# A nanobody against a bacterial thioesterase domain-containing protein

Target, a thioesterase domain-containing protein from Bacteria: MTIDPKDIDAHHRGTLTELLGVRFVEASRERVVAEVDIRDQLRTVGGPLHGGTLMALADIVGATATFLNLPPGTTTTTVESKTNFFEAGRDGVVRAESTPLHRGRRTMVWQTRVTDASGRLLAMTVQTQMVLEA

Starting nanobody, numbered sequentially along the chain: DVQLVESGGGLVQPGGSLRLSCAASGDITRFFEMGWYRQAPGKQRELVATISMYRVTNYADSVKGRFTISRDNAKNTVYLQMNSLRPEDTAVYYCNALEKKSRLRIEAYWGQGTLVTVSS

All structures and binding outcomes here are computational predictions, and none has been measured.

## The threonine-rich strand and the helical face

The first variant changes the binder's T to A at position 50, L to Q at position 98 and K to H at position 100. T50 grazes target P72, L98 rests on target G73, and K100, in CDR3, lies along target T75 and hydrogen-bonds to T77 and the T76 backbone. Scored against the target, the variant shows a large predicted loss in affinity and is set aside.

A50 and Q98 make little contact. H100 bonds to T75 and T76 but misses T77, while binder R103 loses its backbone bond to T77 and binder L104 leaves target M130. CDR3 may be poorly seated on this strand, though no single replacement can be blamed.

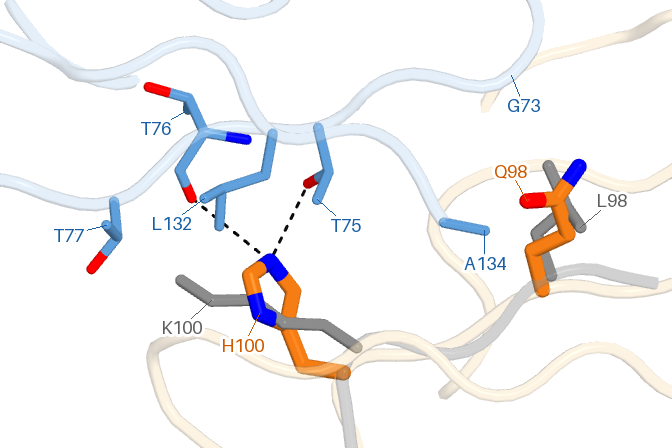
K to H at position 100 and L to Q at position 98 near target G73 and T75–T77, with old side chains gray, new ones orange and target residues blue. Throughout, dashed lines are the polar contacts of just the one model drawn; the discussion ignores those that don't recur across predictions.

The next variant has E to I at position 33, Y to F at position 54 and R to V at position 55. E33 touches target P72 and bonds to the G73 backbone. In CDR2, Y54 nestles against target I8, H11 and F67 and bonds to H12, and R55 forms a salt bridge with target D7. Once these replacements are introduced, the nanobody is predicted to bind much more weakly, and they are dropped.

F54 keeps the ring contacts and adds T64, but both side-chain hydrogen bonds and the salt bridge disappear. Nonpolar contact apparently cannot make up for losing them together.

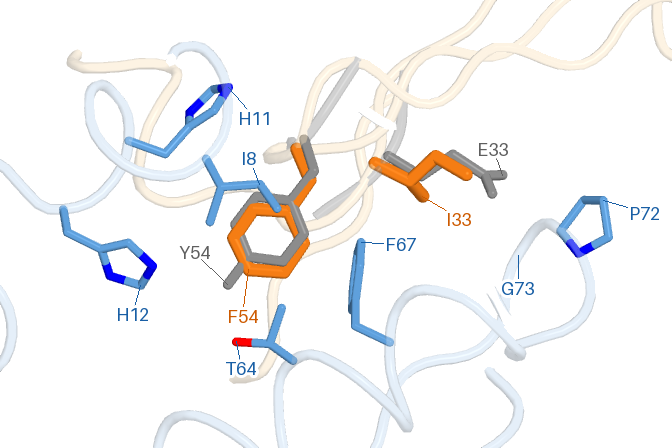
Y to F at position 54 and E to I at position 33, with target I8, H11, H12, F67, P72 and G73.

Y to W at position 54 alters only the ring that sits against the target's helices and bonds to H12. Grafting it onto the best design so far, still the starting nanobody, loosens the modelled grip, so Y54 stays.

W54 bonds to H11 instead, and binder F32 and S52 lose touch with target F67. The larger ring probably disturbs the fit of its neighbours.

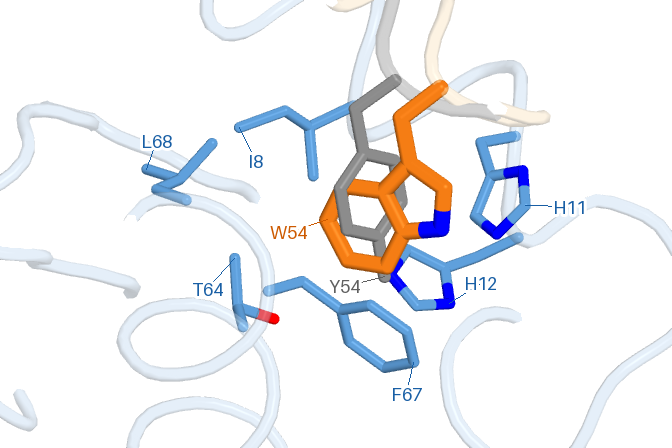
Y to W at position 54 among target I8, H11, H12, T64, F67 and L68.

## The flanks of CDR2 and CDR3

Another variant combines T to S at position 29, L to W at position 98 and L to F at position 104. The original residues skim target H11, rest on G73 and contact M130, respectively. Versus the best design so far, it is predicted to be about an equally good binder, and is not adopted.

S29 stays peripheral, W98 adds target A134 and F104 adds T77, while binder I106 loses T75. These positions seem to have room for bulk without an evident reward.

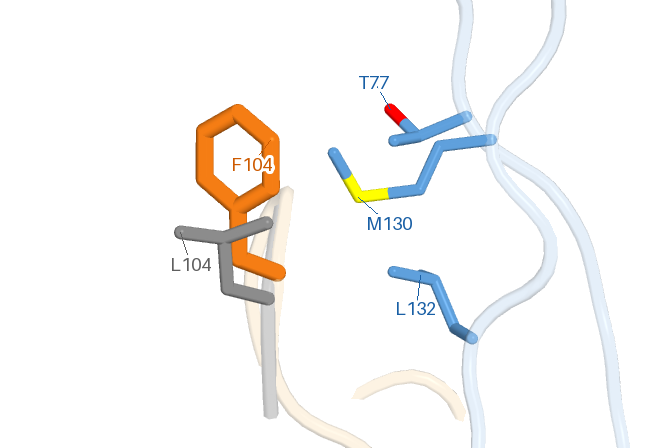
L to F at position 104 beside target T77, M130 and L132.

T to E at position 50 is paired with M to T at position 53. T50 only brushes target P72, whereas M53 spans target H11 and F67. The computed result is a large loss in affinity, and the pair is discarded.

E50 leans on P72, and T53 retains only H11. Uncovering F67 could be costly, as could placing a charge against a nonpolar proline.

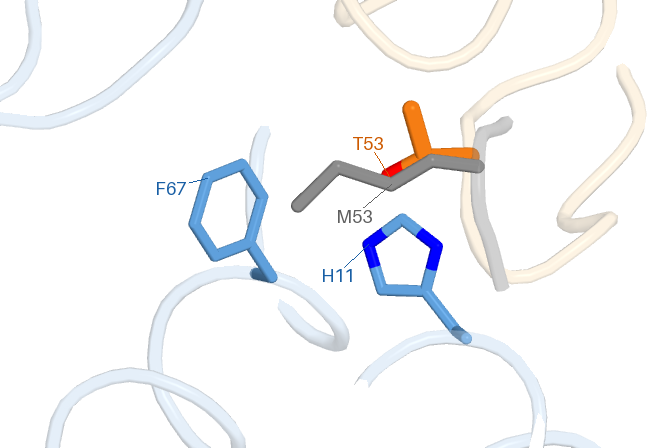
M to T at position 53 beside target H11 and F67.

Next come V to A at position 56 and R to K at position 103. V56 covers target M1 and I3, while R103 bonds to T77 through its own backbone and also bonds to the target's T78 backbone. With both introduced, the nanobody becomes a weaker binder in the prediction, and neither is kept.

K103 reproduces the arginine's contacts, but A56 no longer reaches I3. Lost hydrophobic cover is the likelier cause, although the replacements are not separated.

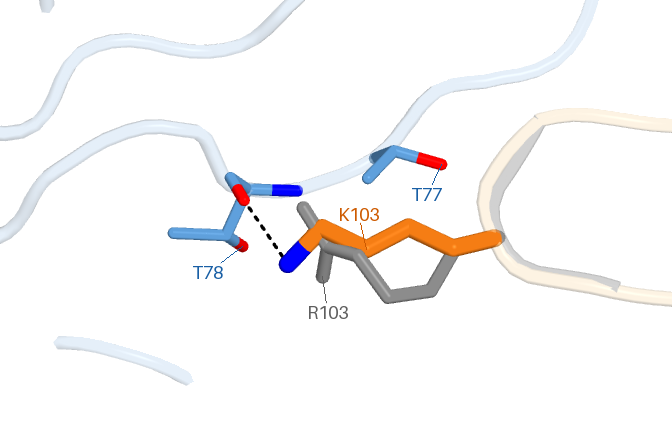
R to K at position 103 against target T77 and T78.

## Target P72 and D7

N to F at position 58 replaces a small polar CDR2 residue that lies against target P72. Grafting it onto the best design so far improves the predicted grip, and F58 is carried forward.

The partner is still P72, which binder L47 now touches too. Aromatic faces associate well with proline rings, so the gain plausibly comes from a better-matched surface.

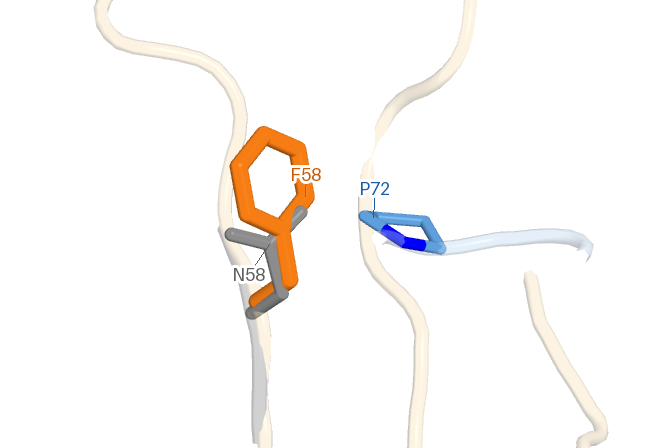
N to F at position 58 against target P72.

R to K at position 55 changes a residue that, in the design carrying F58, only grazes target D7. Versus that design, the variant is expected to bind about equally well, and R55 remains.

K55 lies against D7 and forms a salt bridge. Such a pair may earn little if water competes for both charges.

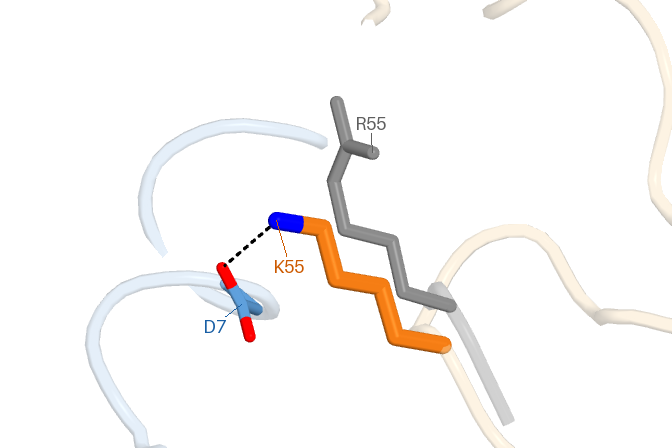
R to K at position 55 beside target D7.

## Around F67 and the target's chain ends

The following variant carries F to Y at position 32, Y to S at position 54 and I to V at position 106. F32, in CDR1, touches target F67, T74 and T75. Y54 now contacts target L68 as well as I8, H11, H12 and F67, and I106 lies across target T75 and L132–A134. The prediction is a large loss in affinity, so the variant is abandoned.

Y32 gains a bond to the G73 backbone but leaves F67, as does binder M53. S54 keeps only H11, and V106 loses T75 and L132. Thinning both hydrophobic patches probably outweighs the new bond.

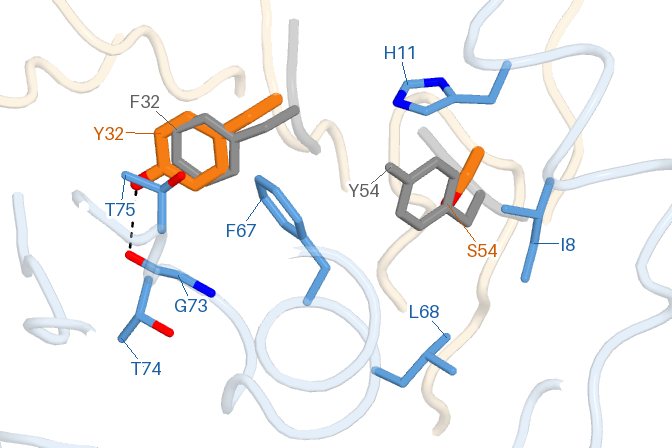
Y to S at position 54 and F to Y at position 32, with target I8, H11, F67, L68 and G73–T75.

Y to H at position 54 comes with L to T at position 104, altering the tyrosine on the target's helices and the leucine on its M130. Once they are introduced, the modelled binding is weaker, and both are left behind.

H54 holds H11 and F67 but gives up I8, L68 and the H12 bond, and T104 merely skims target L132. Both smaller, more polar side chains seem to leave hydrophobic surface uncovered.

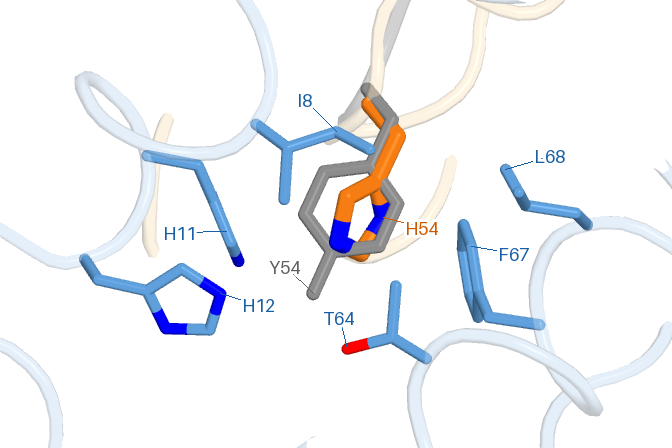
Y to H at position 54 among target I8, H11, H12, F67 and L68.

V to L at position 56 lengthens the side chain covering target M1 and I3. Grafting it onto the best design so far leaves the predicted grip about unchanged, so V56 stays.

L56 keeps both partners and extends to target L68. The leucine fits, but here the added contact brings no clear benefit.

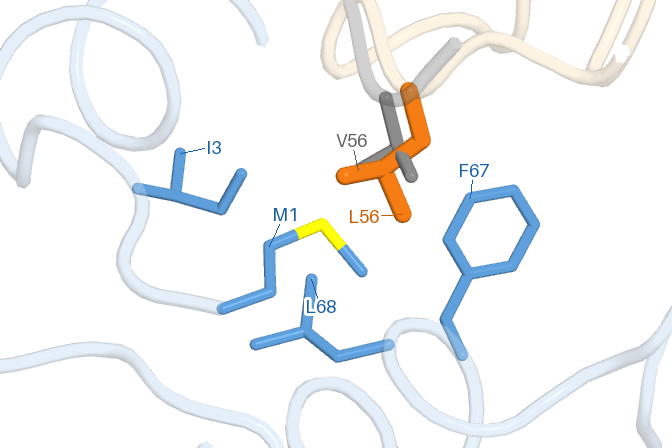
V to L at position 56 with target M1, I3, F67 and L68.

F to L at position 58 is combined with I to V at position 106. F58 faces target P72, and I106 joins target T75 to L132–A134. Versus the best design so far, this is predicted to be by far the weaker binder, and it is dropped.

L58 still touches P72 but has no aromatic face, and V106 again loses T75. The contacts change little for so large a loss, which suggests that side-chain shape matters at one or both sites.

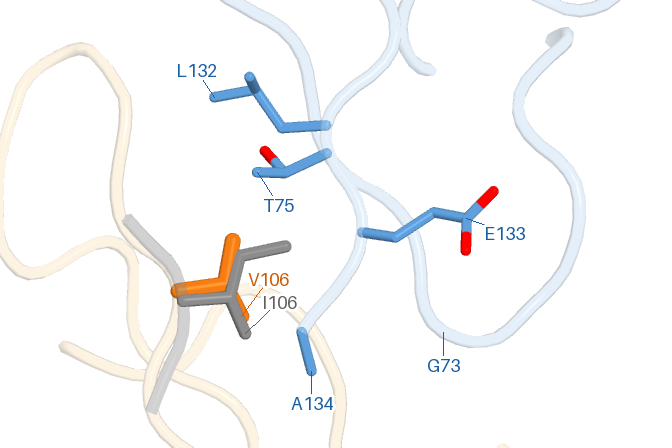
I to V at position 106 near target T75 and L132–A134.

F to T at position 32 and Y to L at position 54 remove the rings that contact target F67, the first also touching T74 and T75 and the second I8, H11, H12 and L68. The variant shows a computed loss in affinity and is not kept.

T32 retains only T75, L54 retains H11 and F67, and binder K100 slips off T75. The smaller side chains probably cannot span as much of the target.

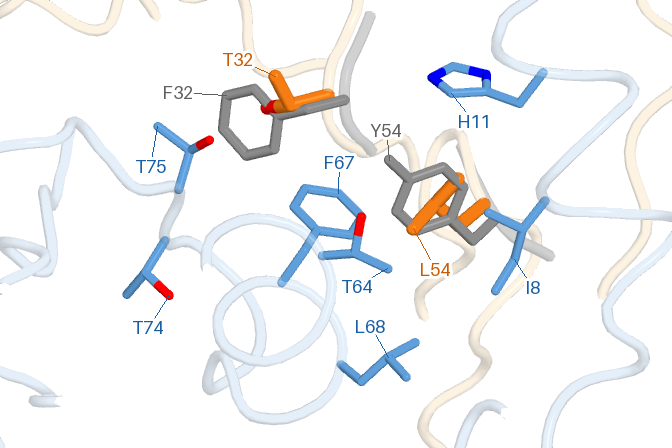
Y to L at position 54 and F to T at position 32, with target I8, H11, F67, L68, T74 and T75.

## The L70–G73 loop and the adjoining surfaces

T to H at position 29 accompanies E to M at position 33. T29 is at the edge of target H11, and E33 touches target P72 and bonds to the G73 backbone. With these introduced, the nanobody is expected to be a much weaker binder, and both are discarded.

H29 settles against H11 and M33 against P72 and G73, but the hydrogen bond is gone and binder L47 leaves P72. Both variants lacking E33 fare badly, hinting that its bond matters, though neither isolates it.

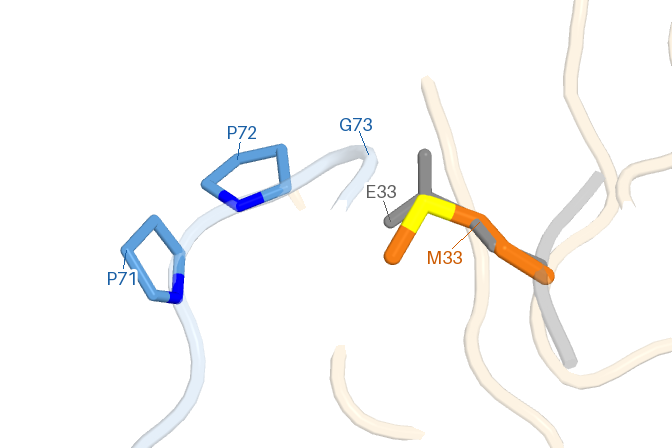
E to M at position 33 beside target P71, P72 and G73.

A further variant has S to R at position 52, M to I at position 53 and A to Q at position 108. Here S52 and A108 make no lasting contact, while M53 touches target H11 and F67. Grafting these onto the best design so far improves the modelled grip, and all three are carried forward.

R52 lies against target F67 and L70 and bonds to the backbone of L70, P71 and T74. I53 preserves the methionine's contacts, and Q108 just brushes target A134. Arginine suits a loop with available carbonyls and is the likeliest contributor, but it is not tested alone.

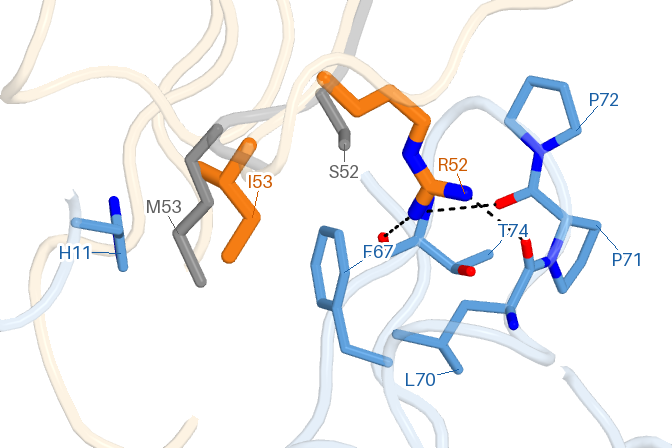
S to R at position 52 and M to I at position 53, with target H11, F67, L70–P72 and T74.

L to F at position 104 is now joined by I to H at position 106. L104 lightly touches target T77, M130 and L132, and I106 covers T75 and L132–A134. Versus the best design so far, the variant is predicted to be much the weaker binder, and is set aside.

F104 rests on T77 and M130, and H106 adds bonds to T75 and the backbone of E133 and A134. Elsewhere, binder F32 trades target T74 for L70, and Y54 loses T64. Since F104 appeared earlier without net harm, suspicion falls on H106, whose bonds may not repay the burial of a polar ring.

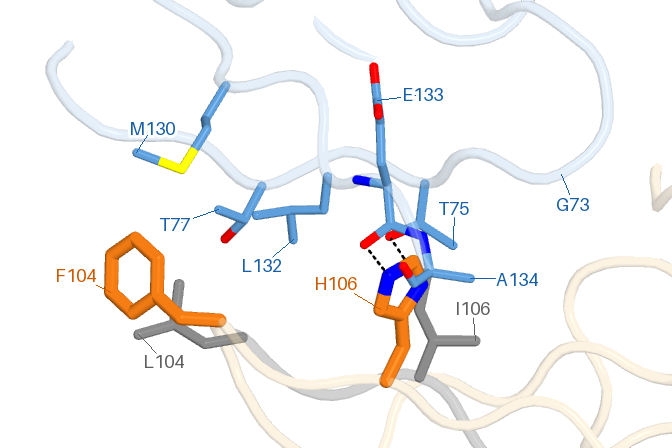
I to H at position 106 and L to F at position 104, with target T75, T77, M130 and L132–A134.

R to K at position 55 and V to L at position 56 are applied together. In the best design so far, R55 forms a salt bridge with target D7, and V56 covers target M1 and I3. The variant shows a predicted gain in affinity, and both replacements are kept.

K55 maintains the salt bridge, and L56 adds target F67 and L68. Each made little difference alone, so the gain may depend on their pairing or on the neighbouring R52 and I53, with leucine now reaching F67.

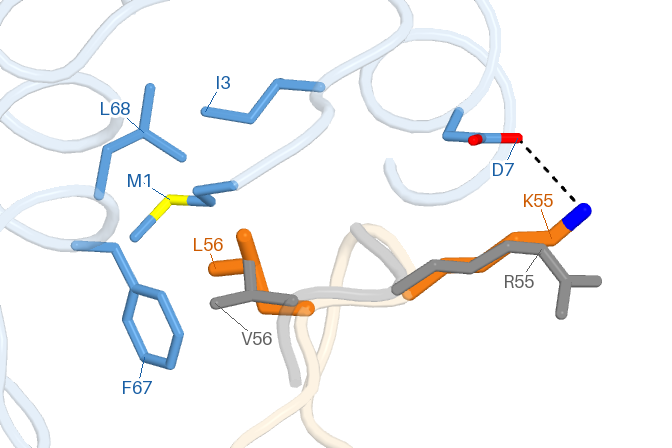
V to L at position 56 and R to K at position 55, with target M1, I3, D7, F67 and L68.

## What the target wants from a binder

The best design overall carries R52, I53, K55, L56, F58 and Q108. It is predicted to bind far better than the starting nanobody, with a confidently modelled interface.

Final sequence: DVQLVESGGGLVQPGGSLRLSCAASGDITRFFEMGWYRQAPGKQRELVATIRIYKLTFYADSVKGRFTISRDNAKNTVYLQMNSLRPEDTAVYYCNALEKKSRLRIEQYWGQGTLVTVSS

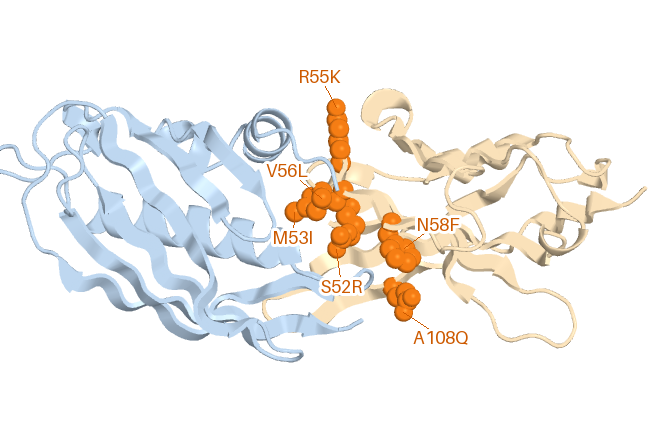
The final complex, with the target pale blue, the binder pale orange and side chains that differ from the start as orange spheres.

The predictions favor a hydrophobic cluster around target F67, built from binder F32, I53, Y54 and L56. Tyrosine appears best sized for position 54, although its bond to target H12 is absent from the final model. A basic residue at position 55 pairs with target D7.

On the target's loop, they favor an aromatic ring at binder position 58 against P72, with E33 and R52 bonding to the backbone. Of the arginine's bonds, only that to L70 persists in the final model. Along the target's strands, they favor keeping binder K100 and R103 for hydrogen bonds to T76–T78, a hydrophobic residue at position 104 over M130, and isoleucine at position 106.

The predictions disfavor enlarging Y54, and variants that shrink the hydrophobic side chains, remove E33 or make position 106 polar also fare poorly, though that evidence comes from combined replacements. Extra contacts and hydrogen bonds do not reliably help, and seem most useful when the existing fit is preserved.